Student: The target is a GCN5-like N-acetyltransferase from Bacillales. Its site combines aromatic-rich loops with helical surface and several charged side chains.

Target sequence: MEIVLIRLKELSEVNKFYSYIASDLRKKGIDQWVRYYPNHFIVKEDLKRETLFGIKKTNKLVGAIVLDTNQSKKYIEIQWEDFGGSPIVIHRLAVDPLHQGKGYGKKLLQFAEEYAWDRGHTSIRFDVYSENHRAIAMSEKFGYQEKGEIRYLFRKASYKCFEKLF

Starting minibinder, 75 residues: MYREEQKAFALQVYRDYKKTTDPRERGNLRVVIYLFGYLLKNNLPFSKEAREKAFEKVEERVENGDDSDDFLLDF

This is the structural model for those sequences.
Amino acid sequence: MEIVLIRLKELSEVNKFYSYIASDLRKKGIDQWVRYYPNHFIVKEDLKRETLFGIKKTNKLVGAIVLDTNQSKKYIEIQWEDFGGSPIVIHRLAVDPLHQGKGYGKKLLQFAEEYAWDRGHTSIRFDVYSENHRAIAMSEKFGYQEKGEIRYLFRKASYKCFEKLF
Amino acid sequence: MYREEQKAFALQVYRDYKKTTDPRERGNLRVVIYLFGYLLKNNLPFSKEAREKAFEKVEERVENGDDSDDFLLDF
């Protein structure tokens, strides 16, 4: 099982993947992702920038992660520990609900850490919707430390910001 | 065409917005419509930089108490 760069030609499959997960989260009352976020324009940009990596099983996408150096403008509100370093950011990490509990989230995080280390990054940053308790627990279990909270419009709860230094 | 696809998408979201009664869902749809409207009106690409600038403008309007829908029809 390998984590591979997902190509632009796979846009339709990736868009369906994220749409399915967003729908599943909404059914669970977690408004982290909503109708039309993520959308195919966001996914297309991630694919064009070659920042979207995935796990495939039987030729189907079962997990995905986006890695780049772009930070939300709200990250300026956070007192990060990595002063003057080169952080990398995780975006849109997700595992197909039918394949959860099989260690794919762990594999994606491990990939992100290896990817960042190999490229000379000094830390990893991301935010997690505060009502997504499973994602928060996984973040803490794998050594990420909460550095603060940010809010985006029209979400019930805040996003917890995490960081891990190398 | 890339821009025609963006316009069609924004109009689709707008139609859903007009049917939606839940205030939080309406707010989320409004953000999407305004984002695409801002990009289209200003002839900007769909990039992280442009999206962040558009989002900043949405937040400014909300913080100033401006929740009108007039920005949705300008593209």

Tutor: All structures and binding effects here are computed estimates, untested by experiment. Mutations are always in the binder.

Student: Take Asp16→Trp, Leu29→Phe and Phe46→Gln. Asp16 salt-bridges target Arg35 and hydrogen-bonds to target Tyr36, which Leu29 also touches. Loop residue Phe46 rests on target Phe41 and Ile42.

Tutor: This is expected to hurt. No reliable binding arrangement emerges, so contacts cannot single out a cause.

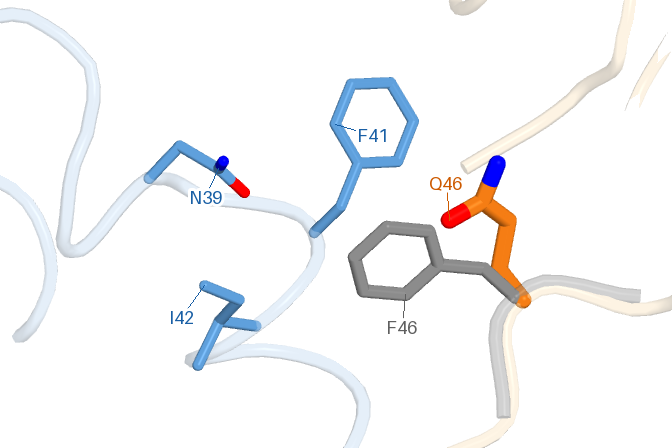
Phe46→Gln overlaid on the earlier pose near target Asn39, Phe41 and Ile42, with the old side chain gray, the new orange and target residues blue. Dashes in these pictures mark polar contacts in a single prediction; the discussion ignores those that don't recur across predictions.

Student: What about Val32→Ala, Phe46→Ile and Glu56→Asn? Besides Phe46's packing, these involve Val32's contact with target Tyr36 and Glu56's salt bridge to target Lys73.

Tutor: The mutant comes out behind the starting design in the prediction, its placement uncertain. Smaller side chains may cover the target's aromatic rings less well.

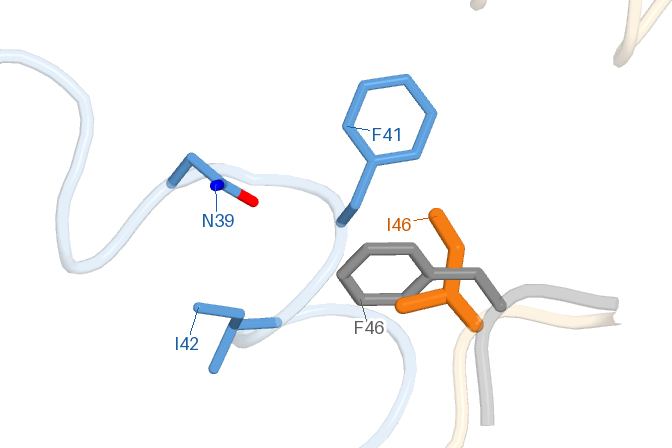
Phe46→Ile overlaid on the earlier pose near target Asn39, Phe41 and Ile42.

Student: And Arg24→Met, Phe46→Tyr and Lys48→Tyr? Arg24, in helix 2, lies along target Phe154, Arg155 and Lys156, with a backbone hydrogen bond. Lys48, in helix 3, touches target Asn70.

Tutor: They are predicted to strengthen binding, and all carry forward. Met24 keeps the packing without the bond. Tyr46 retains the ring contacts and hydrogen-bonds to target Asn39. Tyr48 packs against target Asn70 and Gln71, hydrogen-bonding to Ser72's backbone and, through its own backbone, Glu45. Tyrosine's ring and hydroxyl plausibly suit this partly polar surface.

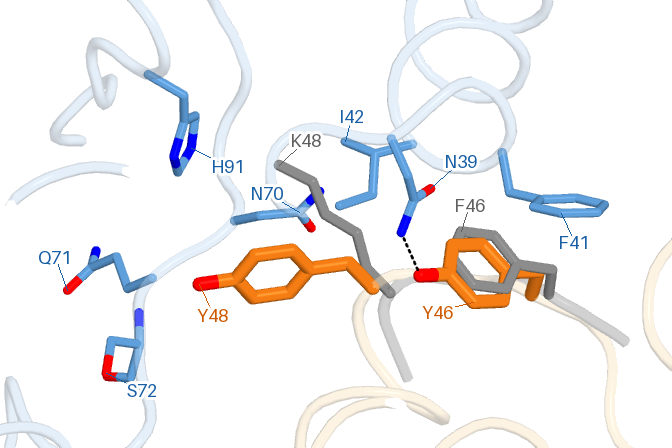
Lys48→Tyr and Phe46→Tyr with target Asn39, Phe41, Ile42, Asn70, Gln71 and Ser72.

Student: How do Phe9→Lys and Glu56→Gln fare? Phe9, in helix 1, nestles among target Tyr36, Asn39, His40 and Phe41, while Glu56 pairs with target Lys73.

Tutor: They are predicted to be strongly deleterious relative to the best design so far, yielding no dependable complex. A charge in that aromatic cluster is probably costly.

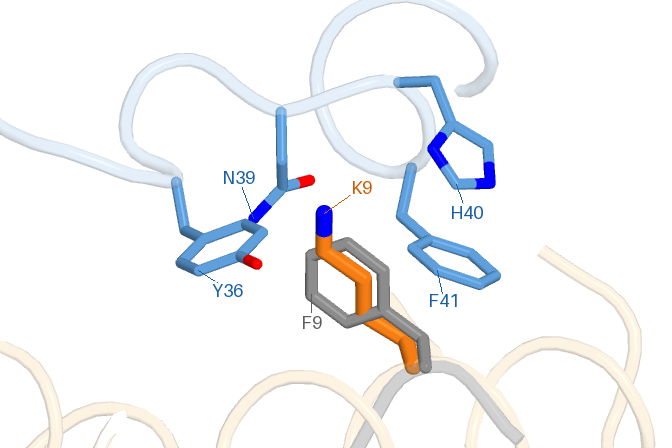
Phe9→Lys overlaid on the earlier pose near target Tyr36, Asn39, His40 and Phe41.

Student: Consider Val13→Asn, Arg51→Tyr and Glu56→Arg. Val13 contacts target Tyr36; Arg51 and Glu56 salt-bridge target Glu45 and Lys73.

Tutor: This is predicted to weaken binding. Asn13 only grazes target Tyr36, Tyr51 finds no lasting partner, and Arg56 puts positive charge beside target Lys73. Lost packing and repulsion could both contribute.

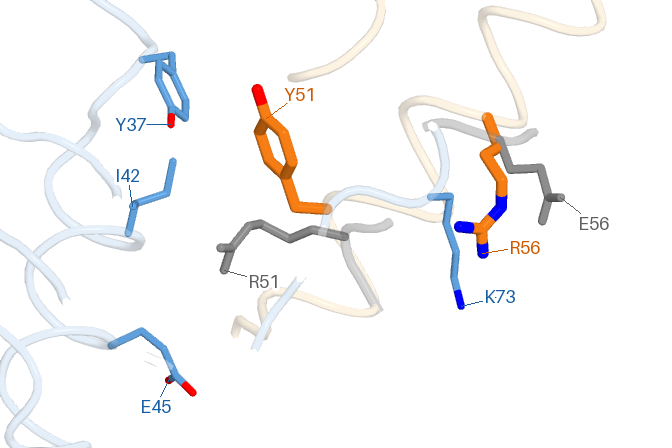
Arg51→Tyr and Glu56→Arg with target Tyr37, Ile42, Glu45 and Lys73.

Student: What of Val32→Met and Glu56→Ala, at the contacts with target Tyr36 and Lys73?

Tutor: The pair is predicted to be neutral and is not kept. Met32 still meets target Tyr36, while Ala56 gives up the salt bridge. That bridge seems dispensable, unless methionine compensates.

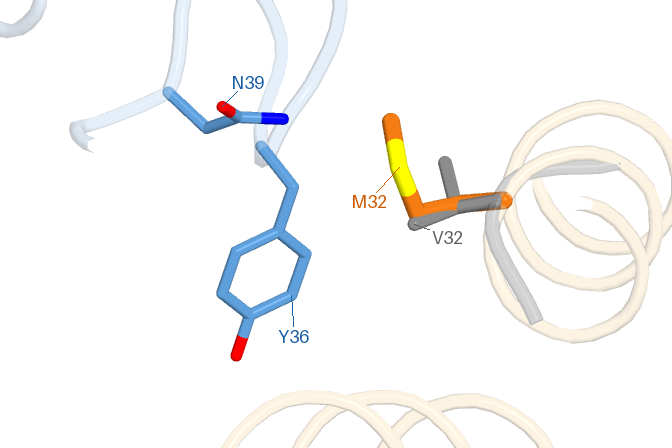
Val32→Met with target Tyr36 and Asn39.

Student: And Tyr2→Val, Phe9→Val and Phe36→Ser? Tyr2 now has no stable contact, Phe9 fills the aromatic cluster, and binder Phe36 leans on target Phe41.

Tutor: These are expected to hurt. Val2 skims target Lys44, Val9 retains only target Phe41, and Ser36 disengages. Removing both rings probably leaves this patch poorly covered.

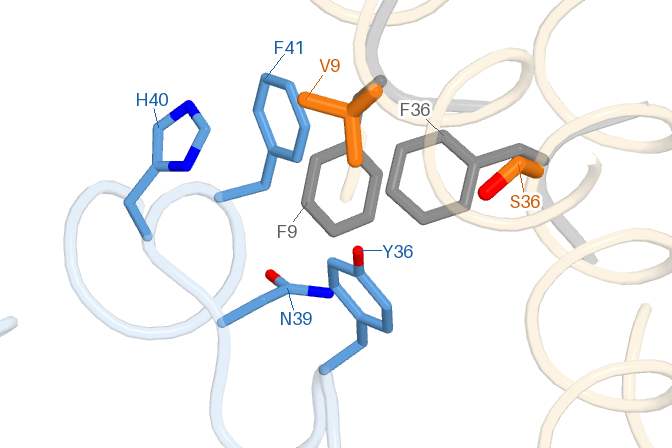
Phe9→Val and Phe36→Ser with target Tyr36, Asn39, His40 and Phe41.

Student: Glu5 touches target Phe41, and Leu29 touches target Tyr36. What happens with Glu5→Met and Leu29→Phe?

Tutor: The mutant comes out far behind in the prediction, without a trustworthy pose. Both mutants containing Phe29 lose ground, which suggests crowding, though neither isolates it.

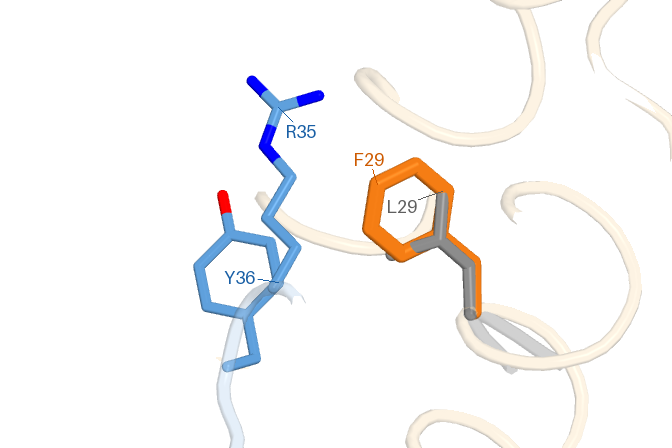
Leu29→Phe overlaid on the earlier pose near target Arg35 and Tyr36.

Student: How about Phe9→Ile in the aromatic cluster, with Gly27→Phe where glycine scarcely reaches target Phe154?

Tutor: Together they are predicted to weaken binding. Ile9 keeps target Tyr36 and Phe41 but loses Asn39 and His40. Phe27 packs against target Leu153 and Phe154, while neighboring Asn28 loses its contacts with target Val34 and Arg155. Hydrophobicity alone may not replace Phe9's reach.

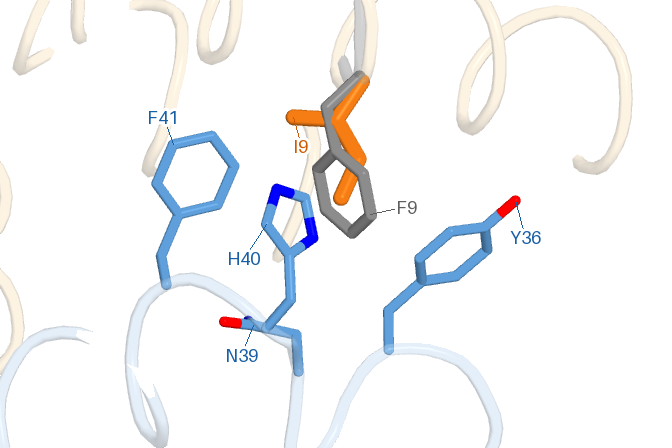
Phe9→Ile with target Tyr36, Asn39, His40 and Phe41.

Student: Take Val13→Tyr, Thr20→Gln and Ser47→Arg. Val13 sits against target Tyr36; loop residues Thr20 and Ser47 brush target Arg35 and Glu45.

Tutor: This is expected to hurt substantially. Tyrosine might be too bulky at position 13, but with the binder's placement unresolved, that is conjecture.

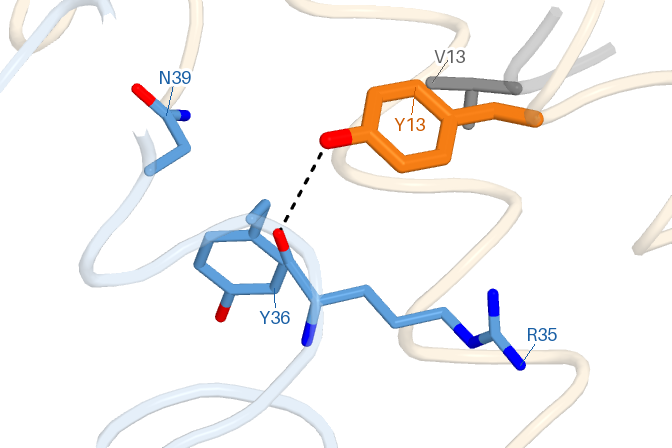
Val13→Tyr with target Arg35, Tyr36 and Asn39.

Student: What about Asn28→Ser and Phe55→Ile? Asn28, in helix 2, contacts target Val34 and hydrogen-bonds to Arg155 and Phe154's backbone. Phe55, in helix 3, currently lacks a consistent partner.

Tutor: The pair is predicted to be strongly beneficial and joins the best design so far. Ser28 keeps the bond to target Arg155, and Ile55 packs against target Tyr152 and Phe154. Binder Tyr46, Tyr48 and Arg51 gain packing with target Glu45, His91 and Tyr37, though some contacts disappear, including Tyr46's hydrogen bond. The smaller side chains may let the helices settle better.

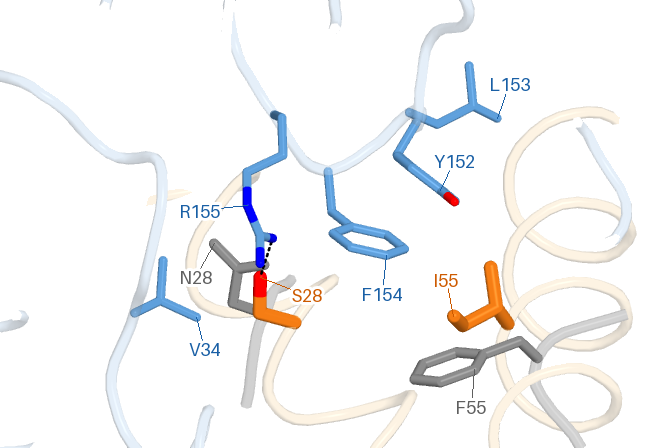
Asn28→Ser and Phe55→Ile with target Val34, Tyr152, Leu153, Phe154 and Arg155.

Student: And Phe36→Tyr with Arg51→Glu? The old residues rest on target Phe41 and Tyr37, respectively.

Tutor: They are predicted to be deleterious. Binder Tyr36 keeps target Phe41, but Glu51 hardly reaches target Tyr37, and Tyr48 trades target Gln71 and Ser72 for Glu45 and Asp46. Glutamate may be too short to replace arginine's packing.

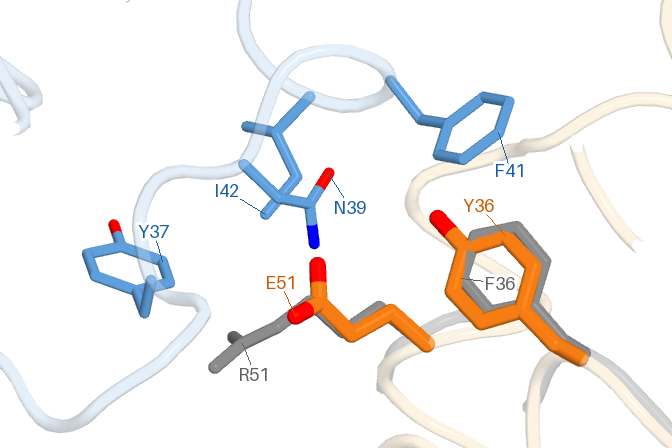
Phe36→Tyr and Arg51→Glu with target Tyr37, Asn39, Phe41 and Ile42.

Student: Consider Gly37→Leu and Glu63→Lys. Gly37, in helix 2, has no regular target contact; Glu63, in helix 3, touches target Leu153.

Tutor: This mutant comes out ahead in the prediction, and both mutations stay. Their own contacts don't explain why: Leu37 remains unengaged and Lys63 only skims target Leu153. Elsewhere, Ser28 exchanges its bond to target Arg155 for packing with Val34, and Leu29 reaches target Arg35. Replacing glycine may stabilize the helix.

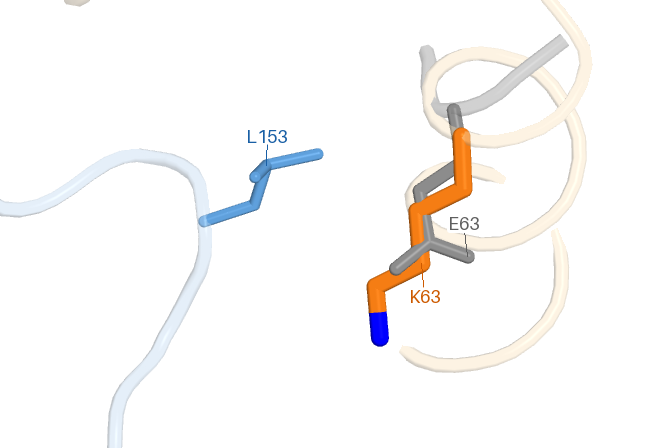
Glu63→Lys with target Leu153.

Student: What of Gln12→Lys and Phe36→Tyr? Gln12 packs against and hydrogen-bonds to target Tyr36, while binder Phe36 meets target Phe41.

Tutor: The predicted effect is neutral, so neither is adopted. Both keep their packing; Lys12 loses the hydrogen bond, and binder Tyr36 gains one to target Asn39. These changes may cancel.

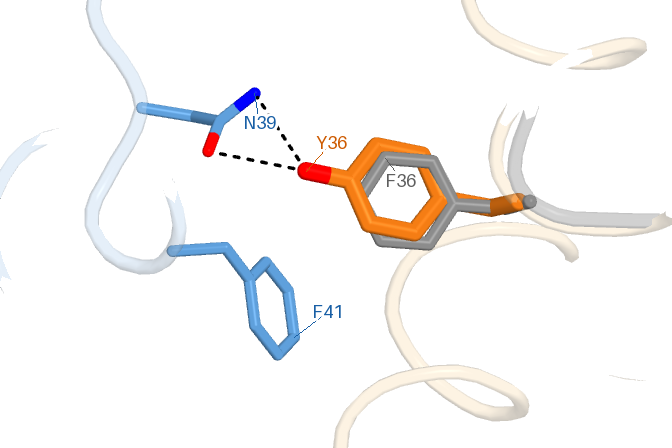
Phe36→Tyr with target Asn39 and Phe41.

Student: And Tyr46→Ile with Glu59→Ile? Tyr46 covers target Phe41, Ile42 and Glu45. Glu59 salt-bridges target Lys74, touches target Leu153 and hydrogen-bonds to its backbone.

Tutor: They are predicted to weaken binding greatly. Both isoleucines keep the packing partners, but position 59 loses its salt bridge and hydrogen bond. That loss is a likely cause, although Ile46 also appears in an earlier unfavorable mutant.

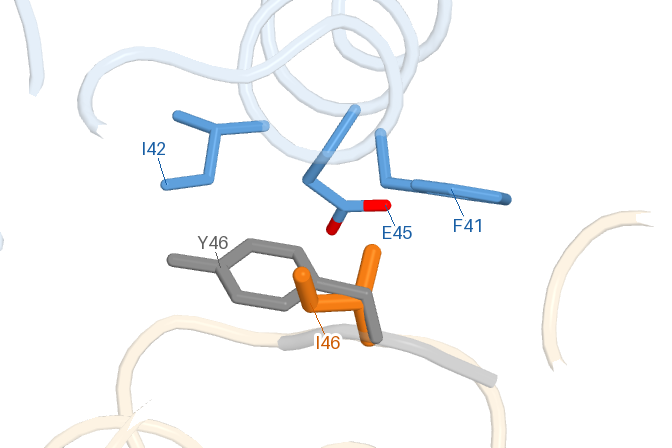
Tyr46→Ile with target Phe41, Ile42 and Glu45.

Student: Which design is best overall?

Tutor: The one combining Arg24→Met, Asn28→Ser, Gly37→Leu, Phe46→Tyr, Lys48→Tyr, Phe55→Ile and Glu63→Lys. It comes out far ahead of the start in the prediction, with a confidently modeled interface.

Its sequence: MYREEQKAFALQVYRDYKKTTDPMERGSLRVVIYLFLYLLKNNLPYSYEAREKAIEKVEERVKNGDDSDDFLLDF

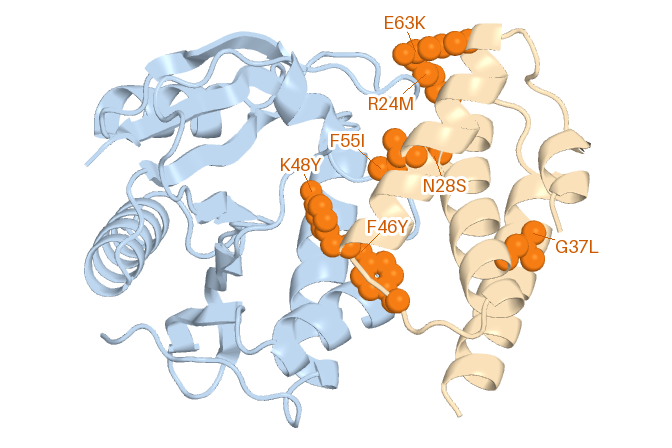
The final complex, with the target pale blue, the binder pale orange and side chains differing from the start as orange spheres.

Student: So what does this target want from a binder?

Tutor: The predictions favor covering two aromatic patches. Around target Tyr36 and Phe41, they favor rings at binder positions 9, 36 and 46, aliphatic Val13 and Leu29, and hydrogen bonding from Asp16. Around target Tyr152 to Phe154, they favor small Ser28 together with Ile55, supported by Met24 and nearby valines. Along helix 3, they favor Tyr48's ring and hydroxyl, Arg51's long side chain and Glu59's negative charge, while Glu56's salt bridge appears optional.

Since the mutations come in groups, individual lessons remain inferences. The predictions argue against shrinking or charging position 9, putting bulky rings at 13 or 29, placing positive charge at 56, and swapping Tyr46 and Glu59 for purely hydrophobic side chains.